Substitutions in an antibody Fv against a pyridoxamine 5'-phosphate oxidase family protein

The starting design was an antibody Fv of 220 residues, modelled against a pyridoxamine 5'-phosphate oxidase family protein from Bacteroidota, or possibly one domain of it. All structures were computed, as was every verdict on whether a substitution helped, hurt or preserved binding; nothing was measured.

Target sequence: MLGELSISEIETVLTNNVVGRLGAHADGKIYIVPVTYVYETGVVYGHTTEGLKIELLRKNPHCCFEVDEIKAIANWQSVIAWGWFEEVKGTEADKVLEKISARLLPLLPSETSYAARMGPTSAGRTSTQLGNSIVYRIVLTEKTGRYER

Starting design: VH: EVQLQESGPSLVKPSQTLSLTCSVTGDSVTNLLWSWIRKFPGNKLEYMGYIRRDGKTIYHPSLKSRISITRDTSKNQYYLQLNSVTTEDTATYYCASLAGDVWGAGTTVTVSS VL: DIVLTQSPATLSVTPGDSVSLSCRASQSVGRDLHWYQQKSHESPRLLIKYASIRMSGIPSRFSGSGSGTDFTLSINSVETEDFGMYFCQQSNSHTDTFGGGTKLEIK

The predicted pose of the binder on its target:
């Protein structure tokens, strides 16, 4: 059976997952990459480094975001959302990094596996090991969801 | 559920150090971002600073030379220390989450000789 | 520091009136503007985050709007429990700041 997800089912898919796909487009180039994220009603939060997705999003902040749960060819659900990319700084960046760390720490087999890459925590590491991090949010304007069961 | 409770003296003499404690229950003091905010007579709110998960601190520039925010993970507490106080530091002091969704009840501190 | 200017300083209304409270930033804060209510002898209570997102448990008569430098908190049909102080706060810089507040009082 193919169908459309309800509003509450869309929110559940976004909330229950931490990996999605971010679609960016500028200058005739379309770029889709997996990203780790945290969702709070209407907003996707992420943390990344410099690269092509950020270059394109700075040129065109209107972007697409996708999350799915695929159990089998005929058993899946997916959400596609559109929104506006914003880089965050200052206290907002600290808040976003904390949200990401809080969501991901229970999923890690070791505290040191993700800590230096995902949050402001430095377990004996230098600031250069944290790298040039970019903290962002995507304010969603439209969401759709589909399934097959 | 996270709860915050301030404790410390209600009266401090000028030139002394104001020391306040925030007791955190319902979460670890190392898991979130914790701040100090004060409200002056006349209803002016001032954001004093916060401590990050990694233990680094961010302070309001006007207070940077006098303020220290620290924490003790074994007691699940974080602290405000404000040096060289004057009567202008008379205020109600709040501990709060950085997101602003959880606040302590506040403690009023008077700086007076 | 980013200065937030709230107006009016005092707003006297009758329950049932609809009101708008203004907050203007000295430079753009994007959507990083939040609204608090503080009643007498209580701690501040976060009503609206990121200009327009109502916190859980906040009545639907509260709404926020704006971005950049000009922001509005609207209360549709004020109730007696709504009287008190209202503050805006920005988090767009390393130094968060509050507005001077608007006192909402019974006429």
């Amino acid at each position: 059976m193919l169908g459309e997800l309800s509003i509450s089912e869309i929110e559940t898919v976004l909330t229950n997952n931490v990996v999605g796909r971010l679609g960016a487009h500028a200058d005739g180039k379309i770029y889709i990459v997996p990203v780790t994220y945290v969702y709070e009603t209407g907003v996707v939060y992420g943390h990344t480094t410099e690269g092509l997705k950020i270059e394109l999003l700075r040129k065109n902040p209107h972007c697409c975001f996708e999350v799915d749960e695929i159990k089998a060819i005929a058993n899946w659900q997916s959400v596609i959302a559109w929104g506006w990319f914003e880089e965050v700084k200052g206290t907002e960046a600290d808040k976003v990094l904390e949200k990401i760390s809080a969501r991901l720490l229970p999923l890690l087999p070791s505290e040191t596996s993700y800590a230096a890459r995902m949050g402001p925590t430095s377990a004996g590491r230098t600031s250069t090991q944290l790298g040039n991090s970019i903290v962002y949010r995507i304010v969603l304007t439209e969401k759709t969801g589909r399934y097959e069961r | 559920e996270v709860q915050l409770q301030e404790s410390g003296p209600s009266l401090v003499k000028p030139s002394q150090t104001l020391s306040l404690t925030c007791s955190v229950t319902g979460d670890s003091v190392t898991n979130l971002l914790w701040s100090w905010i004060r409200k002056f007579p006349g209803n002016k709110l001032e954001y004093m600073g916060y401590i990050r998960r990694d233990g680094k601190t961010i302070y309001h520039p006007s207070l940077k030379s006098r303020i220290s925010i620290t924490r003790d993970t074994s007691k699940n507490q974080y602290y405000l220390q404000l040096n060289s106080v004057t009567t202008e530091d008379t205020a109600t002091y709040y501990c709060a989450s950085l997101a602003g969704d959880v606040w302590g009840a506040g403690t009023t501190v008077t700086v007076s000789s | 520091d980013i200065v937030l200017t709230q107006s009016p300083a005092t707003l006297s209304v009758t329950p049932g009136d609809s009101v708008s409270l203004s907050c203007r930033a000295s430079q753009s804060v994007g959507r990083d503007l939040h609204w608090y209510q503080q009643k007498s002898h209580e701690s501040p209570r976060l009503l609206i985050k990121y200009a327009s997102i109502r916190m859980s448990g906040i009545p639907s008569r509260f709404s926020g709007s704006g971005s950049g430098t000009d922001f509005t908190l609207s209360i549709n049909s004020v109730e007696t429990e709504d009287f008190g102080m209202y503050f805006c706060q920005q988090s767009n810089s390393h130094t968060d700041t509050f507005g001077g507040g608007t006192k909402l009082e019974i006429k």

Numbering runs sequentially along each chain and follows no antibody scheme. HC and LC mark residues of the heavy and light chains.

The Fv sat on a charged target helix and the loop leading into it. HC L33 lay against target D94, K95 and E98, while HC Y50 and HC R52 met D94 with a hydrogen bond and a salt bridge. LC Y50 and LC S91 hydrogen-bonded to target E92, and LC D96 to target T91. On the neighbouring strands, LC D32 paired with target R137 and LC K49 with target E40. A script chose the substitutions, and each design was built on and compared with the best so far, called the template.

1. The first design combined HC R53Q with LC D96R. HC R53, in CDR-H2, had rested against target E98, and LC D96, in CDR-L3, had hydrogen-bonded to target T91. This design was expected to be a much weaker binder than the template. It could not be placed reliably on the target. Replacing a small hydrogen-bond acceptor with a long, positive side chain may have disrupted the T91 site, but losing a positive charge near E98 could also have contributed.

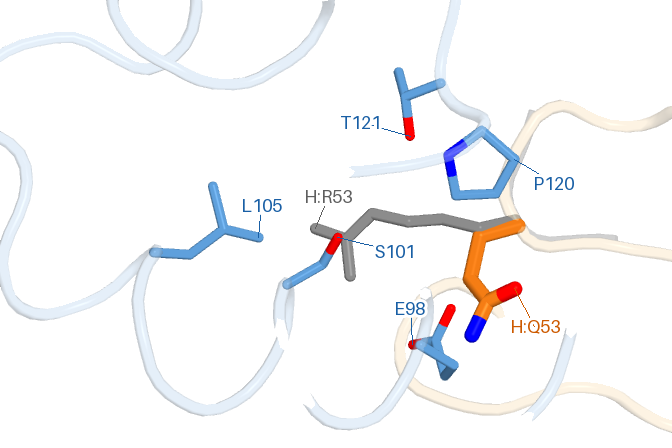
HC R53Q laid onto the template's pose near target E98 and S101, with the old side chain gray, the new one orange and target residues blue. Only one of the repeated predictions is pictured each time, with dashes for its possible hydrogen bonds; the text goes by what most predictions agree on, which may be fewer bonds.

2. HC Y50L was paired with LC R31T. The CDR-H2 tyrosine had packed against target T91 and D94 and hydrogen-bonded to D94, whereas the CDR-L1 arginine had only grazed target E86 and R137. By the score, the pair was far inferior, and no dependable binding pose emerged. Leucine has neither the ring nor the hydroxyl of tyrosine, which made HC Y50L the likelier cause, though it was not tested alone.

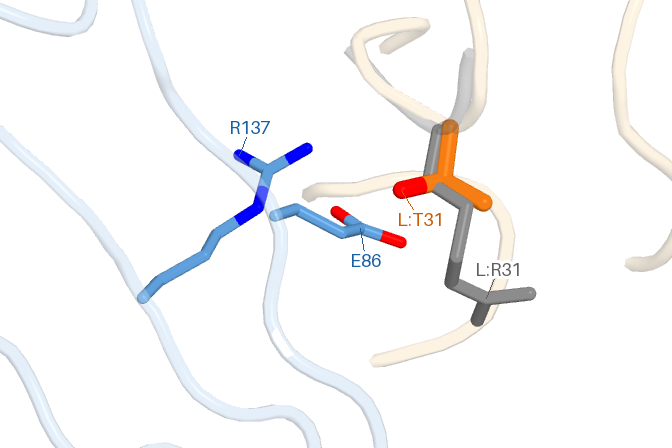
LC R31T laid onto the template's pose beside target E86 and R137.

3. LC R31K was tried alone, keeping the positive charge at that light contact with target E86 and R137. The design scored about level with the template and was not adopted. The lysine made no lasting contact with the target, suggesting that the arginine's glancing touch was worth little at this stage.

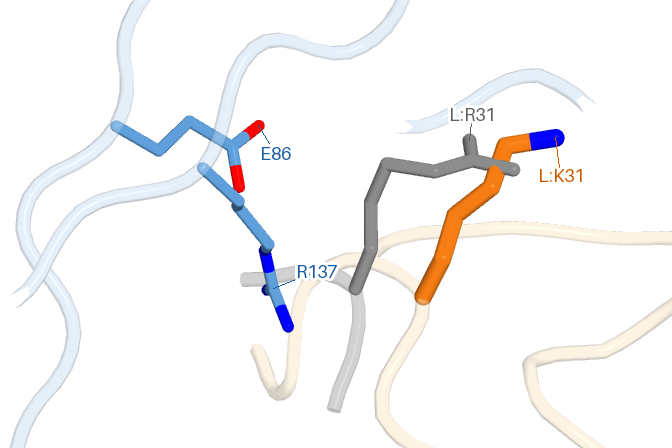
LC R31K with target E86 and R137.

4. HC R52I and LC S91H altered two polar contacts, the CDR-H2 salt bridge to target D94 and the CDR-L3 hydrogen bond to target E92. A much weaker binder was predicted, with its position on the target left uncertain. Isoleucine cannot pair with a carboxylate, and histidine needs considerably more room than serine. Either could have accounted for the loss.

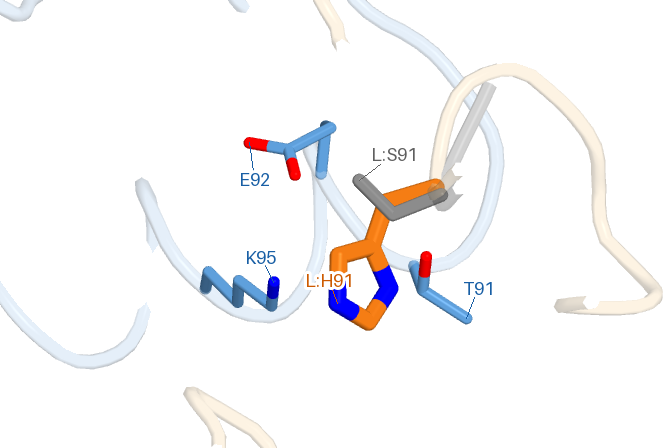
LC S91H laid onto the template's pose among target T91, E92 and K95.

5. HC D54N, at a CDR-H2 residue touching target T121, came with LC S91V, at the serine bonded to target E92. The result was far inferior by the score and gave no trustworthy pose. Valine would put a branched, nonpolar group where a hydroxyl had met the glutamate. That was a plausible cause, although the loss of charge at HC 54 could not be excluded.

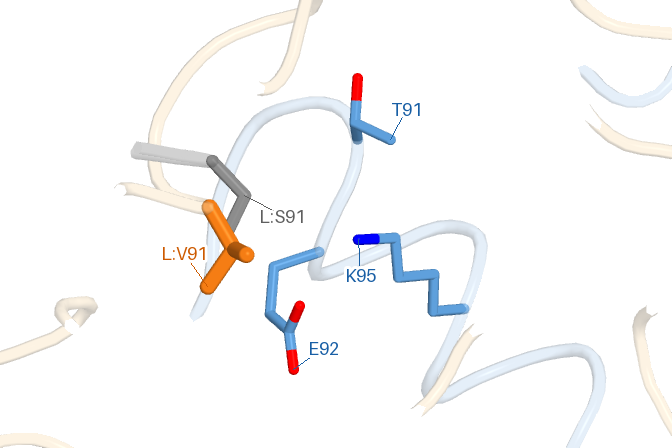
LC S91V with target T91, E92 and K95.

6. HC D54V changed only the aspartate that lay against target T121. This design was expected to be a weaker binder. The valine touched target G124 instead, while LC Y50 gained packing with target V43 and a hydrogen bond to target Y45. Those additions did not make up for the substitution. The position may have preferred a polar or acidic side chain, but the contacts did not show why.

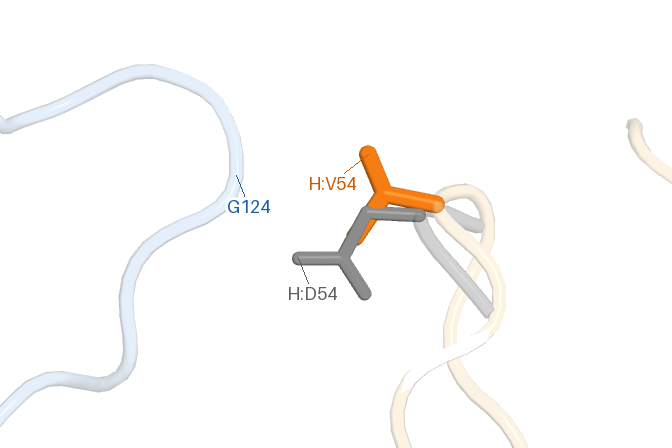
HC D54V near target G124, with the template laid onto the new pose.

7. HC R52K shortened the basic residue paired with target D94, and HC G100N added a side chain at a CDR-H3 position with no stable target contact. The design was superior by the score and became the template, carrying both substitutions forward. The lysine kept the salt bridge, the asparagine made no consistent contact, and LC Y50 now packed against target V43 and Y45. Asparagine might have steadied the loop by replacing a flexible glycine, but this comparison could not separate the two substitutions.

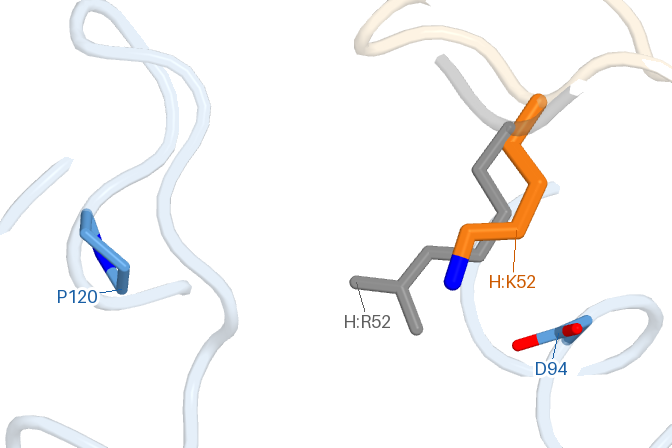
HC R52K with target D94 and P120.

8. LC D32S and LC Y50F were made together. The aspartate had paired with target R137 while sitting close to the like charge of target E92. The CDR-L2 tyrosine had lain against target V43, Y45, E92 and R137 and hydrogen-bonded to E92. The prediction was for a weaker binder. Phenylalanine kept the packing without the hydrogen bond, and serine held R137 by a hydrogen bond instead of a salt bridge. LC R31 also lost a salt bridge it had formed with target E86, although LC K49 regained one with target E40. The lost polar bonds apparently outweighed any relief of repulsion near E92.

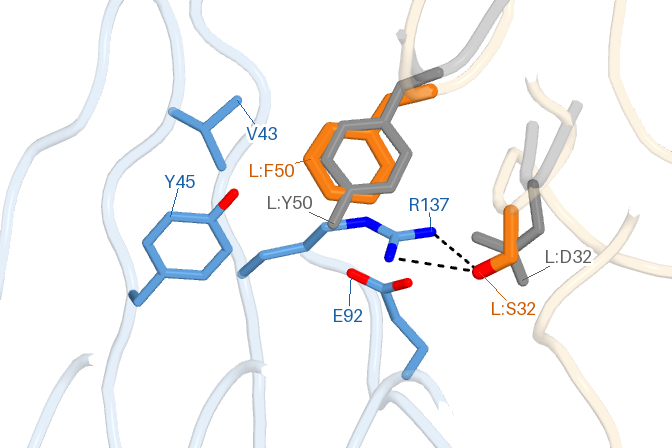
LC Y50F and LC D32S with target V43, Y45, E92 and R137.

9. HC W34L replaced a CDR-H1 tryptophan that had no regular contact with the target. Expected to be a stronger binder, this design became the template. The leucine made no such contact either, but HC R53 gained packing against target S101. The benefit was presumably indirect, perhaps because a smaller side chain let the neighbouring loops settle differently.

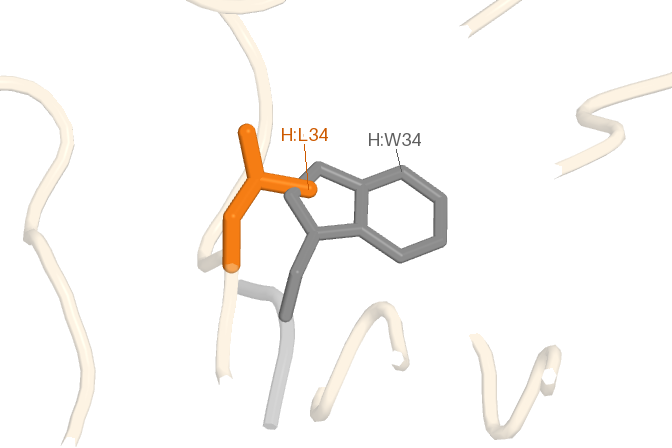
HC W34L, with no target residue close enough to be drawn.

10. LC R31Y removed an arginine that by now packed against target E86 and V139 and formed a salt bridge with E86. It proved inferior by the score. The tyrosine still touched E86, but the charge pair and the V139 contact were gone. Since lysine had been tolerated on an earlier template, a positive charge seemed to suit this position better than an aromatic ring.

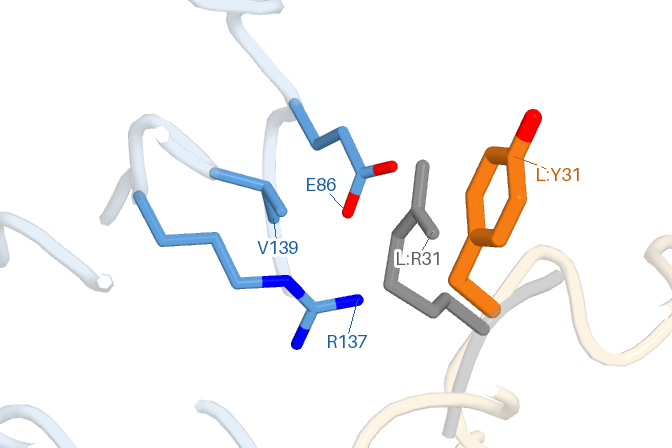
LC R31Y with target E86, R137 and V139.

11. HC L98I exchanged the CDR-H3 leucine lying against target K95 for its isomer. Predicted binding was essentially unchanged, and the template stayed. Isoleucine kept the K95 contact, and HC R53 picked up packing with target E98. A hydrophobic side chain of this size seemed to serve whichever way it branched.

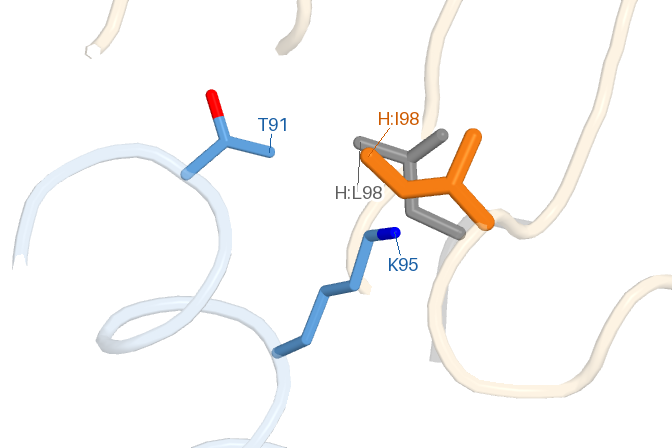
HC L98I with target T91 and K95.

12. HC L33V was combined with LC N92D. The CDR-H1 leucine had spanned target D94, K95 and E98, and the CDR-L3 asparagine had only brushed target K89 and G90. The score rated this design superior, and both substitutions entered the template. The new aspartate formed a salt bridge with K89. The valine kept the D94 packing, and a backbone hydrogen bond now linked it to E98. HC L32 and HC R53 also packed against E98, with R53 leaving target S101. The new charge pair, a closer fit to the helix, or both could have supplied the gain.

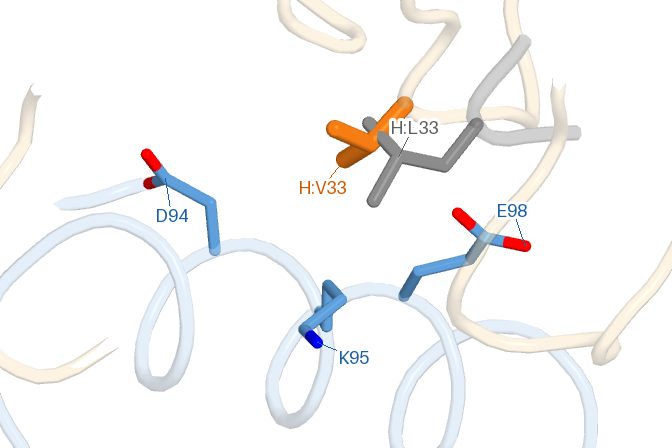
HC L33V with target D94, K95 and E98.

13. HC K52R restored the original arginine where the lysine now simply packed against target D94. The design was expected to bind about as well as the template, so lysine was retained. Arginine added a salt bridge to D94 without a clear benefit. Either basic residue evidently served, which hinted that HC G100N had mattered more in design 7, although the background had since changed.

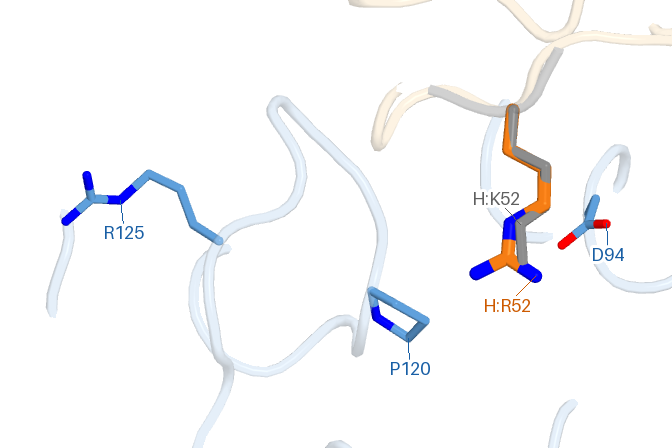
HC K52R with target D94, P120 and R125.

14. HC R53I and LC H94W made two contacts more hydrophobic. The arginine had leaned on target E98, while the CDR-L3 histidine had packed against target G90 and shared a backbone hydrogen bond with target T91. This design was inferior by the score. Both new residues kept the packing, but the T91 bond disappeared, and HC L32 and HC A99 lost contact with E98. Greasier side chains may have fitted this polar surface less well, though neither substitution could be singled out.

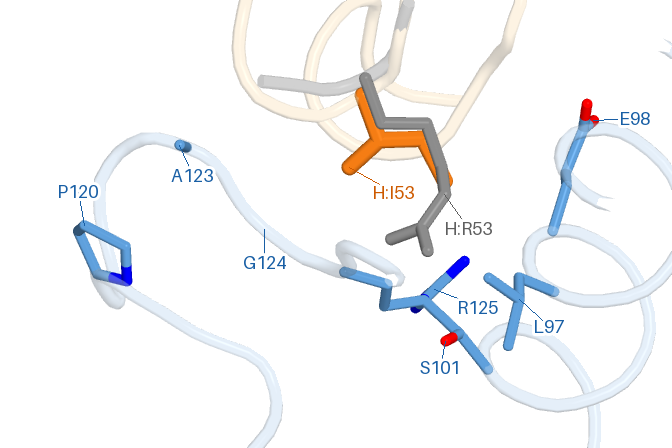
HC R53I with nearby target residues including L97, E98, S101 and R125.

15. HC L98W put a large ring in place of a leucine that now only just reached target K95. The design was expected to be a far weaker binder. Tryptophan packed against target T91 and K95, and the contacts around it shifted. HC V33 traded target D94 for packing with E98, HC L32 lost E98, HC A99 lost K95, and HC R53 hydrogen-bonded to target S101. Given that isoleucine had been tolerated, excess bulk probably disturbed the seating of the heavy chain on the helix.

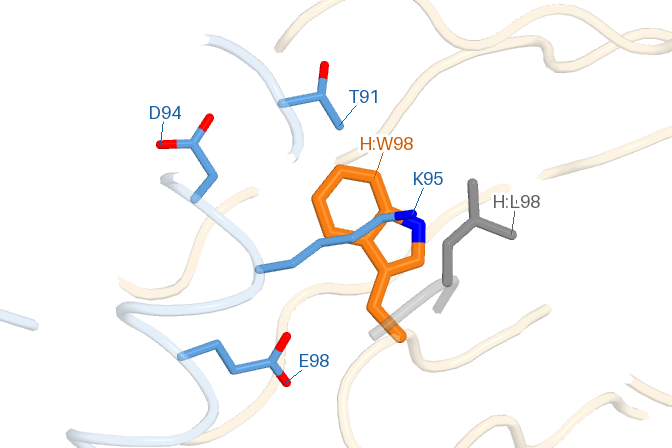
HC L98W with target T91, D94, K95 and E98.

16. HC V33D altered the valine touching target D94 and E98, and LC D96A removed the side chain hydrogen-bonded to target T91. The pair was far inferior by the score, and no reliable complex was obtained. An aspartate between two acidic residues would likely be repelled, and alanine could not replace the bond to T91. Both designs that changed LC D96 fared very poorly, but each carried another substitution.

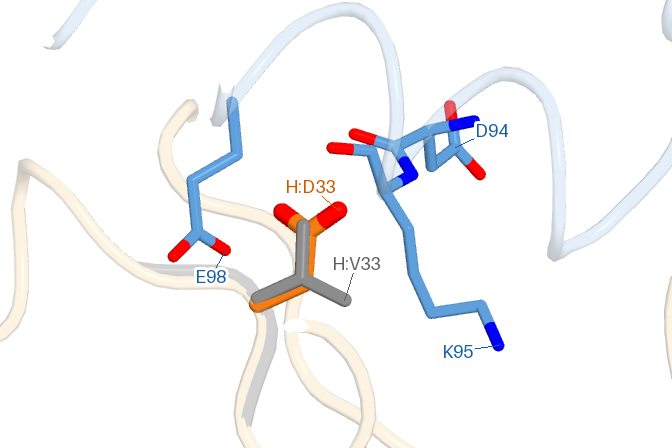
HC V33D laid onto the template's pose near target D94, K95 and E98.

17. HC N100S was joined by LC S91G. In the template, the asparagine had come to hydrogen-bond with target E98, and the serine held target E92 through packing and both side-chain and backbone hydrogen bonds. A weaker binder was predicted. The new HC serine made no persistent contact, and the glycine only skimmed target K89, T91 and E92. LC I53 gained contact with target T41, but LC R31 lost packing with target R137 and LC K49 lost a hydrogen bond to target Y45. Loosening the hold on two glutamates probably explained the decline, in unknown shares.

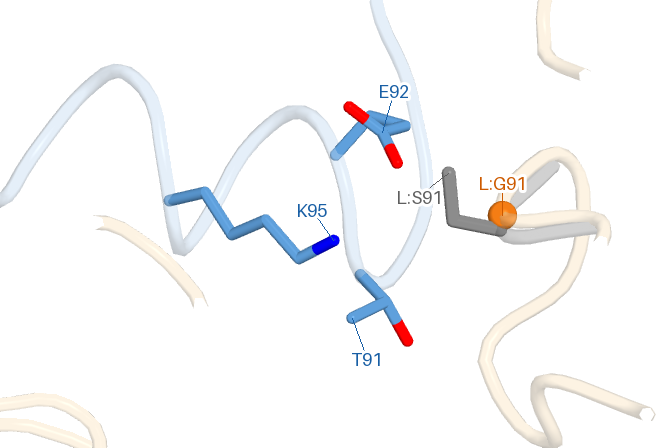
LC S91G with target T91, E92 and K95.

The best design overall was design 12, which carried HC L33V, W34L, R52K and G100N together with LC N92D. It was expected to be a much stronger binder than the starting design, and its interface was predicted with confidence.

Final design: VH: EVQLQESGPSLVKPSQTLSLTCSVTGDSVTNLVLSWIRKFPGNKLEYMGYIKRDGKTIYHPSLKSRISITRDTSKNQYYLQLNSVTTEDTATYYCASLANDVWGAGTTVTVSS VL: DIVLTQSPATLSVTPGDSVSLSCRASQSVGRDLHWYQQKSHESPRLLIKYASIRMSGIPSRFSGSGSGTDFTLSINSVETEDFGMYFCQQSDSHTDTFGGGTKLEIK

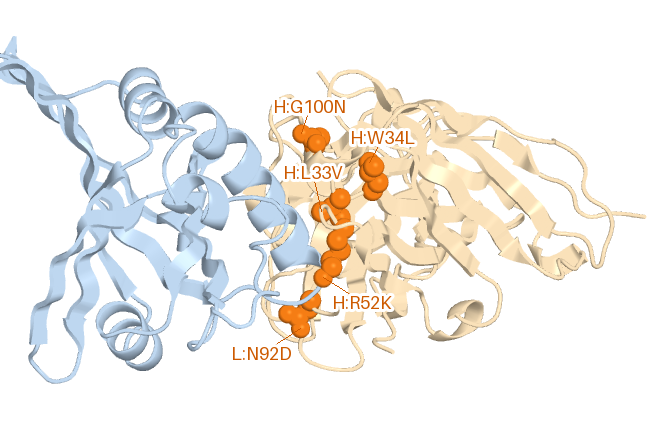
The whole final complex, with the target pale blue, the binder pale orange and side chains that differ from the start shown as orange spheres.

For this target, the predictions favored close-fitting polar partners along the helix. Target T91 was met by the carboxylate of LC D96 and the CDR-L3 backbone, and target E92 by the hydroxyls of LC S91 and LC Y50. Target D94 took a tyrosine at HC 50 and either lysine or arginine at HC 52. Target E98 was surrounded by HC L32, V33, R53, A99 and N100. At the edges, the favored design placed acids at LC 92 and LC 32 opposite target K89 and R137, and bases at LC 31 and LC 49 opposite target E86 and E40.

The predictions also favored modest hydrophobic side chains: valine at HC 33, leucine or isoleucine at HC 98, and leucine at HC 34, away from direct contact. They argued most clearly against tryptophan at HC 98, tyrosine at LC 31 and valine at HC 54. On the less certain evidence of paired substitutions, they also disfavored an acid at HC 33 and the replacement of LC S91, LC D96 or either tyrosine at position 50.